Mutations in an antibody Fv designed against a VOC family protein

The target is a VOC family protein from a Nitrospinota bacterium.

Target sequence: MASDSPDSRPAVALGHVSLEVSDLPASAEFFTGLGMREIVLRDSFAVLELRGGSHLILNQAEGPVSPGTKVPFDLMVDDIEATRDAFEERGLSPSGFEKGQVHTEFTISGPDGCNVTMTSSHTSGRVV

Starting Fv, numbered sequentially along each chain: VH: QVQLQQSGPEDVKPGASVKISCKASGYKKSFLAHPLNWVKQSPGKGLEWLAHINLFLYAEYNPSLKSRATLTVDKSSSTVYLELRSLTSEDSSVYYCARGPWYGAKKPDSYWGQGTTVTVSS VL: DIVMTQTPSSLPVSLGDQASISCRSSQSFLYSSGKRYLEWYLQKPGQSPKLLIYKASNRLSGVPDRFSGSGSGTDFTLKISRVEAEDLGIYYCFQSLQLPPTFGAGTKLELK

Computed backbone of the complex, before any changes:
Amino acid sequence: MASDSPDSRPAVALGHVSLEVSDLPASAEFFTGLGMREIVLRDSFAVLELRGGSHLILNQAEGPVSPGTKVPFDLMVDDIEATRDAFEERGLSPSGFEKGQVHTEFTISGPDGCNVTMTSSHTSGRVV
Amino acid sequence: QVQLQQSGPEDVKPGASVKISCKASGYKKSFLAHPLNWVKQSPGKGLEWLAHINLFLYAEYNPSLKSRATLTVDKSSSTVYLELRSLTSEDSSVYYCARGPWYGAKKPDSYWGQGTTVTVSS
Amino acid sequence: DIVMTQTPSSLPVSLGDQASISCRSSQSFLYSSGKRYLEWYLQKPGQSPKLLIYKASNRLSGVPDRFSGSGSGTDFTLKISRVEAEDLGIYYCFQSLQLPPTFGAGTKLELK
């Protein structure tokens, strides 16, 4: 019921991205805390859902995961300042803001010491 | 120390709407750093989860509400509102707001408001 | 919806007794991660509910060590090793494994 207009969105969507993690329950809890929805959590993998229906697949690594590795995605939020304040309140120790030409961004560290970038929205309220 | 202060009792007629509030204080940076939940308790009965709203301002609702509820936020007053529409006698209950634990924190915490009594009588 | 069945509905005790409260889920928490979706609450007369146990077995800060939670799969237990007067009230288990999250019907811990 959100719209009766024809769907003008692009014909393709990002389906899945993957990340290897050392502590699957801890990583699933971390990413759902950032706003993802848990779909499945099993002993060797998890499926988390992002806005728009894309999935993040977390795979249980057999060995250590390199700290400081930048994850292969960023996470876009509607209110970057409010998000940073909330993450600071949670004790996630977010970085200061970095301002680029289009986006304002900050980073947090995940359970394996991976770097996750939070970025300001470029959608301007459009349904994408 | 985080505190959740709820609005006072409501006495309403069947078919009316009610809007009850939950005001947060004692937080450092963000009152929605953890989701704020609403829980219903009928007299002499158990607890029923109704809805929550998270830091991204996304709300989820128990299907049992049949789309009769809306959560809204006033950031300037750190207040979440629950609006319940088309009230019946089955909606007569105590309504709690609660901020549950976030298990990533070193010391998880949990806070509950004092409850708001809604009485629907003809 | 996941149904959480608590037994007994009423548990009369004397102070100093051990108390044991059962919670059974209509769906299994088979995976170890499922434990983080199981909590125990106490509601004393005239008060709001208070979280006691999170992740099935972890005591919230300030909760006495006479409280212990255990269980897995479909069966979870809250034990009180020596009941004190401040422990009287209604205990609820709670699952957030699936939407909607659901509470058990409650177990009233009361004096004989």

All structures and outcomes described here are computed predictions, and none has been measured in the laboratory.

Trial 1 makes heavy Y103R in CDR-H3, and the variant is expected to be a stronger binder than the starting design. Heavy Tyr103 only grazes target Glu29, whereas the arginine packs against it. A long, positively charged side chain plausibly suits this acidic residue, although no salt bridge appears. The variant becomes the incumbent, the best design so far, on which further mutations are made.

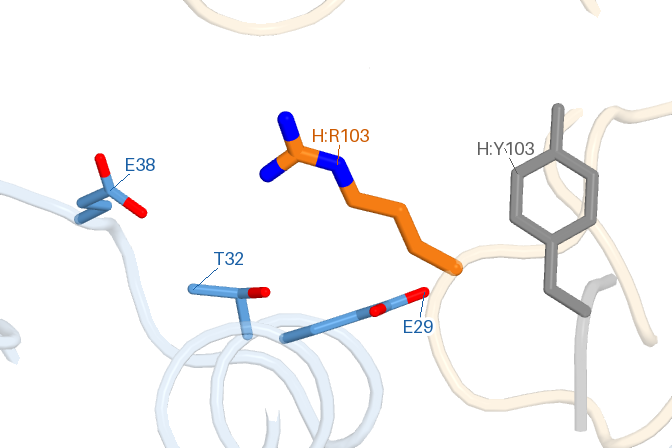
Heavy Y103R near target Glu29, Thr32 and Glu38, with the old binder laid onto the new pose, the old side chain gray, the new one orange and target residues blue. Throughout, dashed lines are the polar contacts of just the one model drawn; the text goes by what most predictions agree on, which may be fewer bonds.

In trial 2, heavy H34Y in CDR-H1 gives what is expected to be a stronger binder. The histidine scarcely reaches target Arg90, but the tyrosine rests against it, probably because its larger ring offers the arginine more surface. At target Glu89, packing by heavy Tyr27 replaces a salt bridge from heavy Arg99. The mutation is kept.

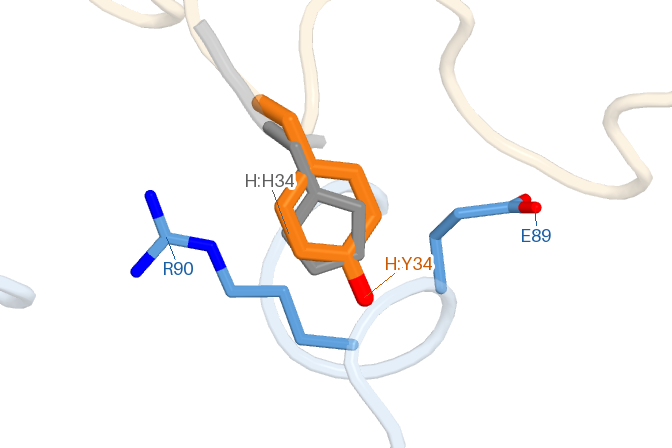
Heavy H34Y beside target Glu89 and Arg90.

Trial 3 introduces heavy L55E in CDR-H2, and a far weaker binder is expected. Like the leucine, the glutamate packs on target Ala86, and it adds a salt bridge to target Arg90. However, the pose shifts, and heavy Arg99 again replaces heavy Tyr27 at target Glu89. The new ion pairs may not repay the cost of drawing a charge out of water into a partly nonpolar site. Heavy Leu55 stays.

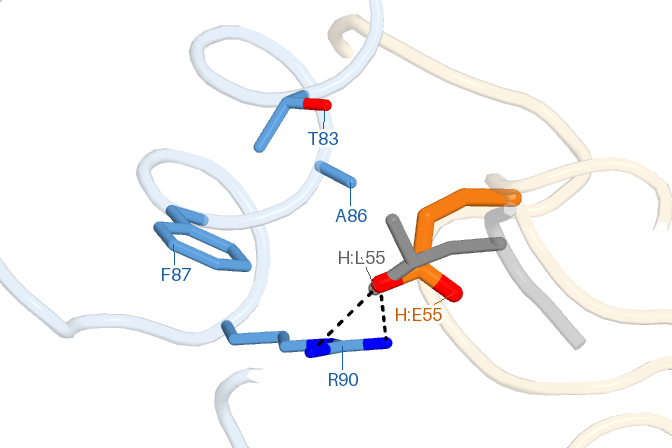
Heavy L55E among target Thr83, Ala86, Phe87 and Arg90.

Heavy Y34I and heavy F56P, combined in trial 4, are expected to make a much weaker binder. In the incumbent, heavy Tyr34 lies against target Arg90 and heavy Phe56 against target Leu34 and Gly35. The variant cannot be placed reliably on the target. Loss of either ring, or a backbone constrained by proline, could be responsible, and neither mutation is kept.

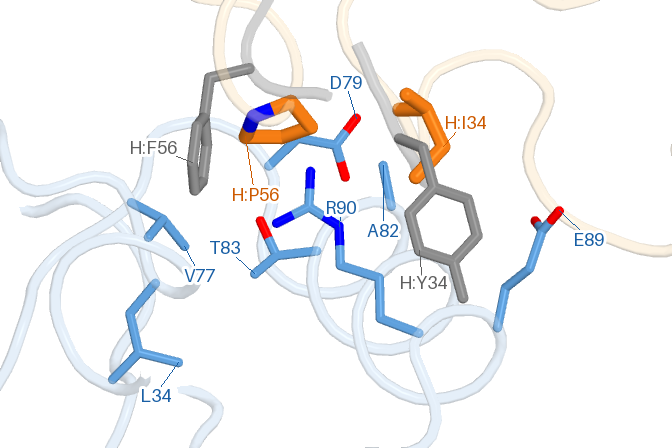
Heavy Y34I and F56P with target residues including Leu34, Val77, Thr83 and Arg90.

Trial 5 pairs heavy L55Y with heavy R103K, and this design is expected to be a far weaker binder. Heavy Tyr55 extends the leucine's contact with target Ala86 to Ala82 and Thr83, but neighboring heavy Phe56 loses target Leu34 and Gly35. Heavy Lys103 merely brushes target Glu29, where the arginine packs. Crowding in CDR-H2 and the shorter reach of lysine may both contribute. The incumbent stands.

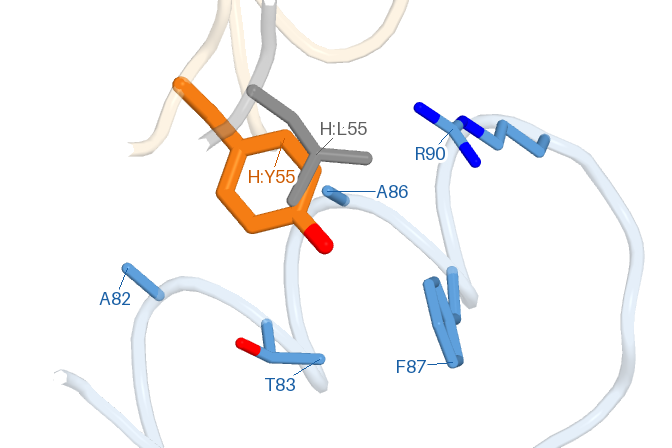
Heavy L55Y near target Ala82, Thr83, Ala86, Phe87 and Arg90.

With heavy Y34W, trial 6 is expected to yield a weaker binder. The tryptophan keeps the tyrosine's contact with target Arg90 and also reaches target Glu89. Heavy Arg99 gains a salt bridge to that glutamate as heavy Tyr27 leaves it, and the backbone of heavy Gly104 hydrogen-bonds to target Glu29. These contacts do not readily explain the decline, and the tyrosine is retained.

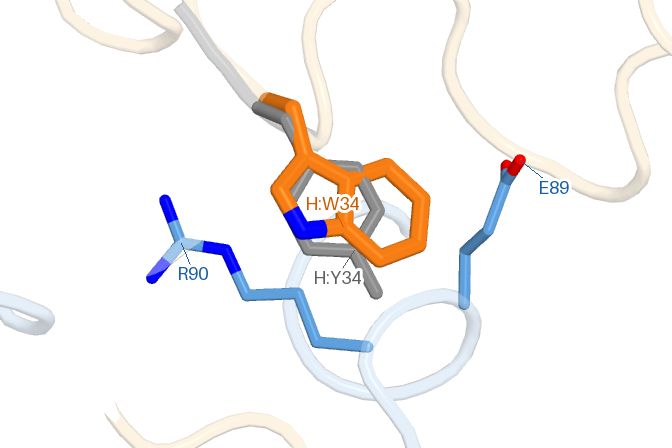
Heavy Y34W next to target Glu89 and Arg90.

Trial 7 tests heavy S30M in CDR-H1, for which the expectation is a weaker binder. The methionine preserves the serine's packing on target Asp85 and Ala86 and its backbone hydrogen bond to target Glu89, and adds target Ala82. The pose moves, with heavy Lys28 and Arg99 gaining contacts to target Glu89 and heavy Tyr27 losing its own. The longer side chain may fit only by displacing the loop, and it is not adopted.

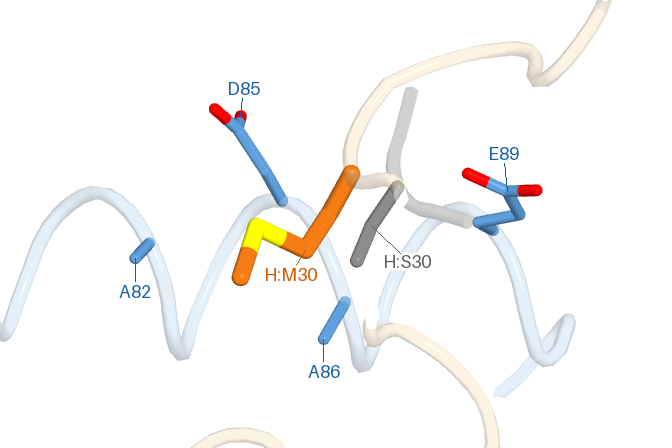
Heavy S30M alongside target Ala82, Asp85, Ala86 and Glu89.

The heavy A33N variant of trial 8 is expected to be a much weaker binder. Heavy Ala33 sits against target Ala86 and Glu89 and makes a backbone hydrogen bond to target Arg90. With asparagine, no dependable pose emerges, which suggests that the site cannot accommodate a larger, polar group. The alanine remains.

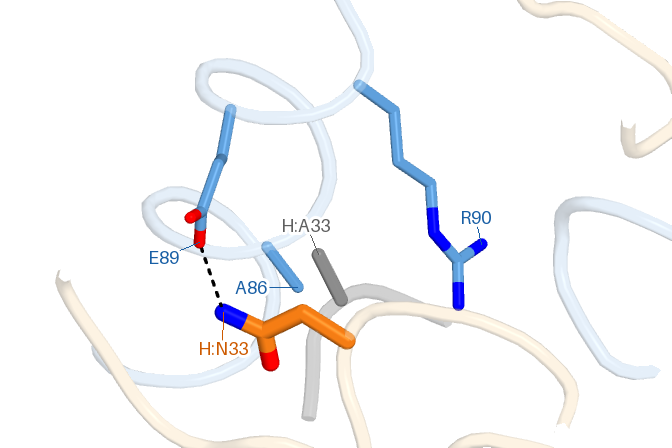
Heavy A33N with target Ala86, Glu89 and Arg90.

Trial 9 combines heavy F56Y and heavy S110D, and the result is expected to be a stronger binder. Where the phenylalanine packs on target Leu34 and Gly35, the tyrosine packs on target Leu34, Val77 and Thr83 and hydrogen-bonds to the Leu34 backbone. Heavy position 110 has no persistent target contact as either serine or aspartate. As the pose shifts, heavy Leu55 reaches target Thr83, heavy Trp102 hydrogen-bonds to the backbone of target Gly33, and heavy Arg99 takes over target Glu89 from heavy Tyr27. This trial alone cannot apportion the gain, and both mutations enter the incumbent.

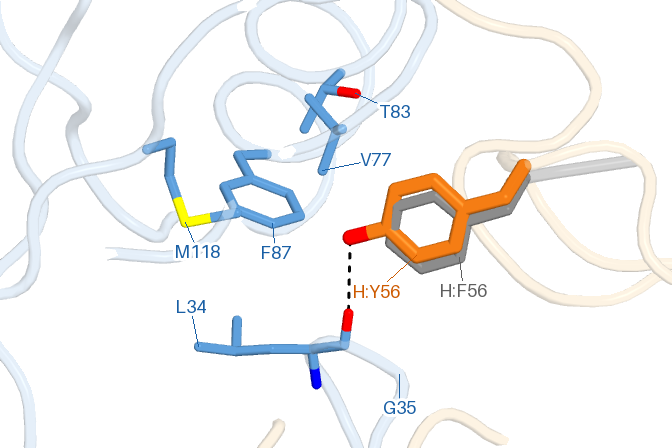
Heavy F56Y among target Leu34, Gly35, Val77, Thr83, Phe87 and Met118.

Heavy Y56W follows in trial 10 and is expected to produce a weaker binder. The tryptophan keeps target Val77 but gives up target Leu34, instead packing on target Asp78 and hydrogen-bonding to its backbone and to target Thr83. Heavy Tyr58, light Arg36 and light Tyr37 gain contacts, while the heavy Arg99 salt bridge and the heavy Trp102 hydrogen bond disappear. The new interactions seem to be worth less than those they replace, and the incumbent is unchanged.

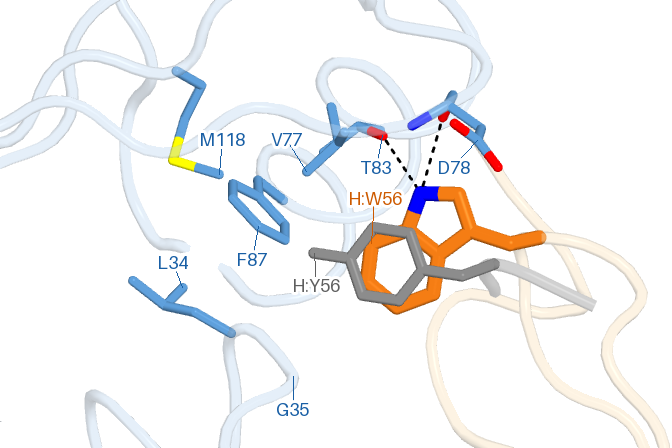
Heavy Y56W with target residues including Leu34, Val77, Asp78 and Thr83.

Trial 11 applies heavy Y56F, and a far weaker binder is expected. Without the hydroxyl, the ring retains only target Val77, losing target Thr83 and both the packing and the hydrogen bond at target Leu34. Heavy Tyr58 also loses its hydrogen bond to target Arg51. Because heavy Asp110 is still present, this comparison isolates the hydroxyl and points to the tyrosine as the source of the gain in trial 9. Heavy Tyr56 is kept.

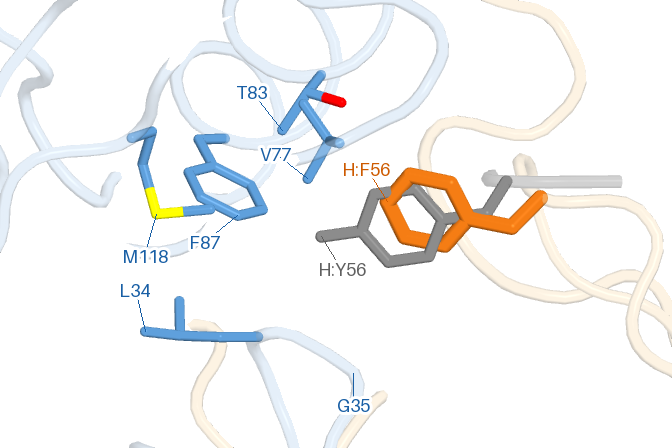
Heavy Y56F with target residues including Leu34, Gly35, Val77 and Thr83.

In trial 12, light S33M in CDR-L1 is expected to give a weaker binder. The serine makes only glancing contact with target Pro25 and Leu41, whereas the methionine packs on both, and light Tyr37 gains a hydrogen bond to target Glu38. The added contacts leave the outcome unexplained, and the mutation is dropped.

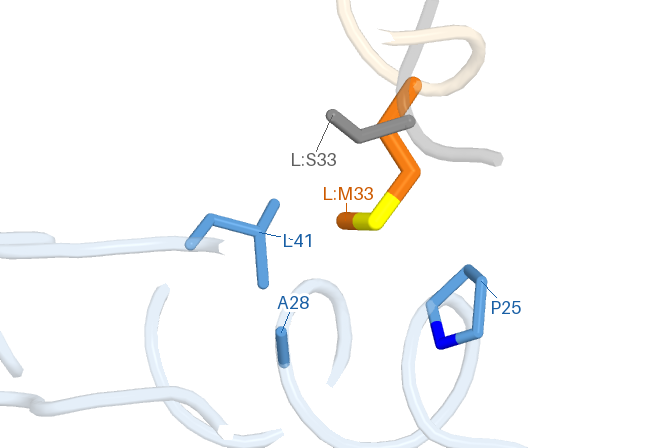
Light S33M near target Pro25, Ala28 and Leu41.

Trial 13 joins heavy Y56F to light S32L, a combination expected to be a much weaker binder. Light Leu32 reaches target Leu41 where the serine has no lasting contact, and light Tyr37 hydrogen-bonds to target Glu38. Heavy Phe56 again holds only target Val77, and heavy Tyr58 again releases target Arg51. The light-chain gains apparently cannot offset the missing hydroxyl. Neither mutation is carried forward.

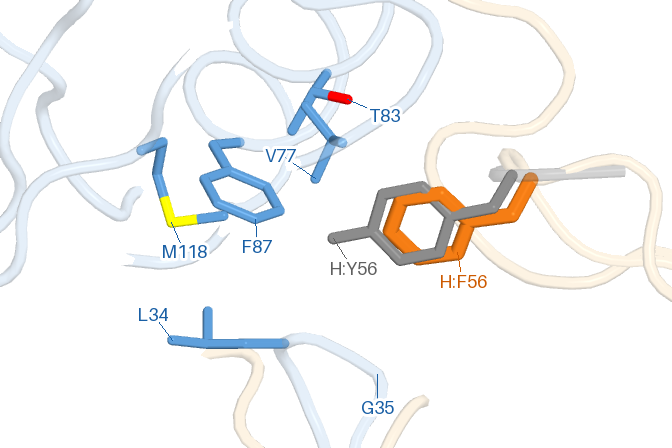
Heavy Y56F in trial 13, with target residues including Leu34, Val77 and Thr83.

For heavy E60K in CDR-H2, tested in trial 14, the expectation is a far weaker binder. Heavy Glu60 has no stable target contact in the incumbent, although it forms a salt bridge with target Arg37 in the starting design. The lysine hydrogen-bonds to the backbone of target Glu38, but in a different pose. Reversing the charge near that arginine may disfavor the incumbent's arrangement. The glutamate stays.

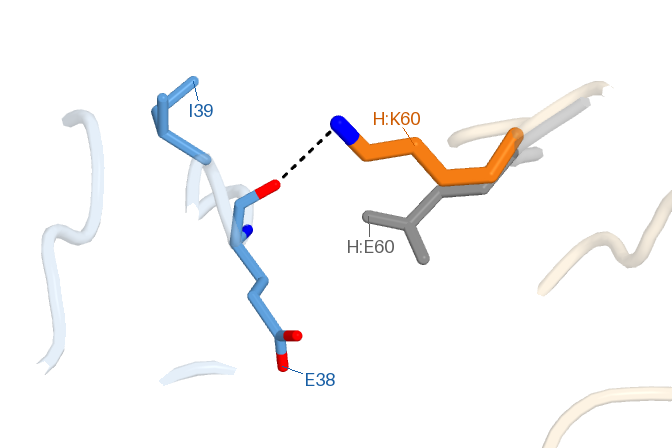
Heavy E60K near target Glu38 and Ile39, with the old binder laid onto the new pose.

Trial 15 makes heavy E60R, which is likewise expected to be a far weaker binder. The glutamate has no steady contact to lose, yet the arginine variant finds no trustworthy placement. Both positive residues thus fare badly here, consistent with repulsion from target Arg37, and the incumbent is retained.

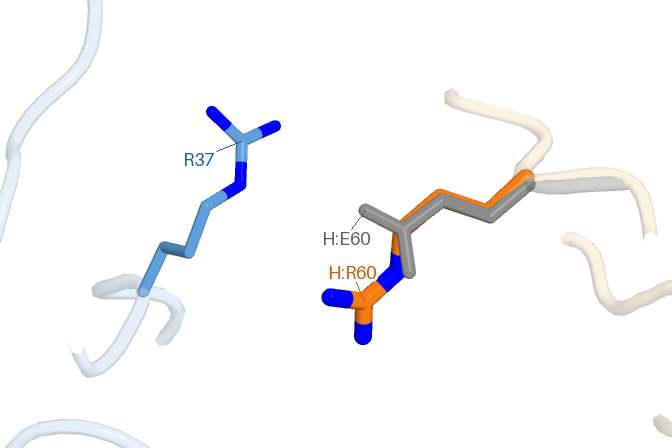
Heavy E60R beside target Arg37, with the variant laid onto the earlier design's pose.

Heavy L55T and heavy Y58M come together in trial 16, and a much weaker binder is expected. In the incumbent, heavy Leu55 covers target Thr83 and Ala86, and heavy Tyr58 hydrogen-bonds to target Arg51. The variant's pose is too uncertain to assign contacts. Threonine offers less nonpolar surface and methionine lacks a hydroxyl, so either could be at fault. Both are discarded.

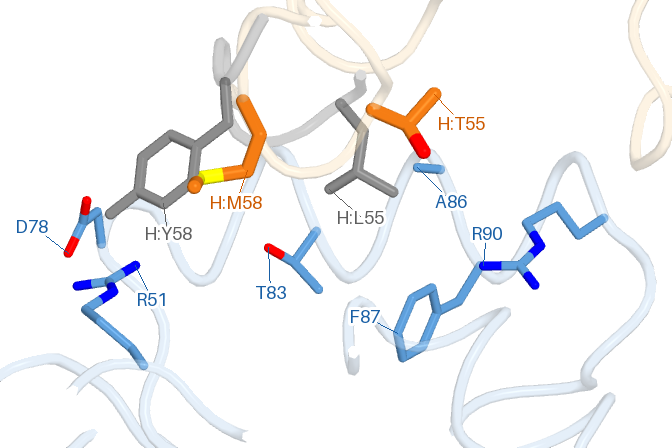
Heavy L55T and Y58M with target residues including Arg51, Asp78, Thr83 and Ala86.

Trial 17 introduces heavy A33G, and the variant is expected to be a weaker binder. Glycine preserves the backbone hydrogen bond to target Arg90 but loses the alanine's packing on target Ala86 and Glu89. Together with trial 8, this suggests a space well matched to a methyl group. Heavy Ala33 is retained.

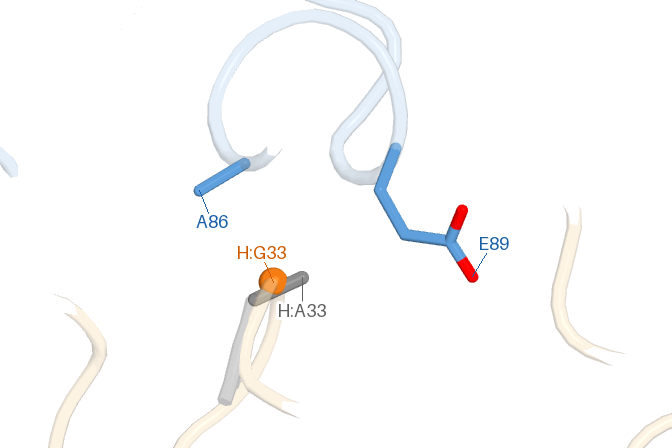
Heavy A33G beside target Ala86 and Glu89.

The best design overall is the one from trial 9, carrying heavy H34Y, F56Y, Y103R and S110D. Its interface is modelled with confidence, and it is expected to be a far stronger binder than the starting design.

Final Fv: VH: QVQLQQSGPEDVKPGASVKISCKASGYKKSFLAYPLNWVKQSPGKGLEWLAHINLYLYAEYNPSLKSRATLTVDKSSSTVYLELRSLTSEDSSVYYCARGPWRGAKKPDDYWGQGTTVTVSS VL: DIVMTQTPSSLPVSLGDQASISCRSSQSFLYSSGKRYLEWYLQKPGQSPKLLIYKASNRLSGVPDRFSGSGSGTDFTLKISRVEAEDLGIYYCFQSLQLPPTFGAGTKLELK

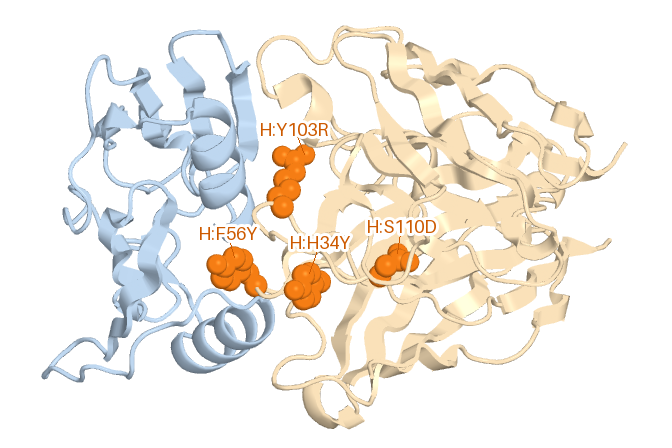
The whole final complex, with the target pale blue, the binder pale orange and the side chains that differ from the start as orange spheres.

The predictions favor a binder whose CDR-H1 fits closely along the target helix from Asp85 to Arg90. Heavy Lys28, Lys29, Ser30 and Ala33 supply backbone hydrogen bonds, with serine preferred at heavy position 30, alanine at 33 and tyrosine at 34. In CDR-H2, they favor nonpolar heavy Leu55, acidic heavy Glu60 and especially heavy Tyr56, whose ring packs against the target while its hydroxyl appears to anchor it to the target Leu34 backbone. Heavy Tyr58 and Trp102 add hydrogen bonds. Basic residues meet the target's acidic ones: heavy Arg103 and light Lys55 and Arg36 at Glu29, heavy Lys75 at Asp79, heavy Lys29 at Glu88 and heavy Arg99 at Glu89.

On the heavy chain, the predictions disfavor positive charge at position 60, glutamate at 55, phenylalanine or tryptophan at 56, and asparagine or glycine at 33. They also disfavor the bulkier heavy Met30, heavy Trp34 and light Met33, each of which touches more of the target yet is expected to make a weaker binder.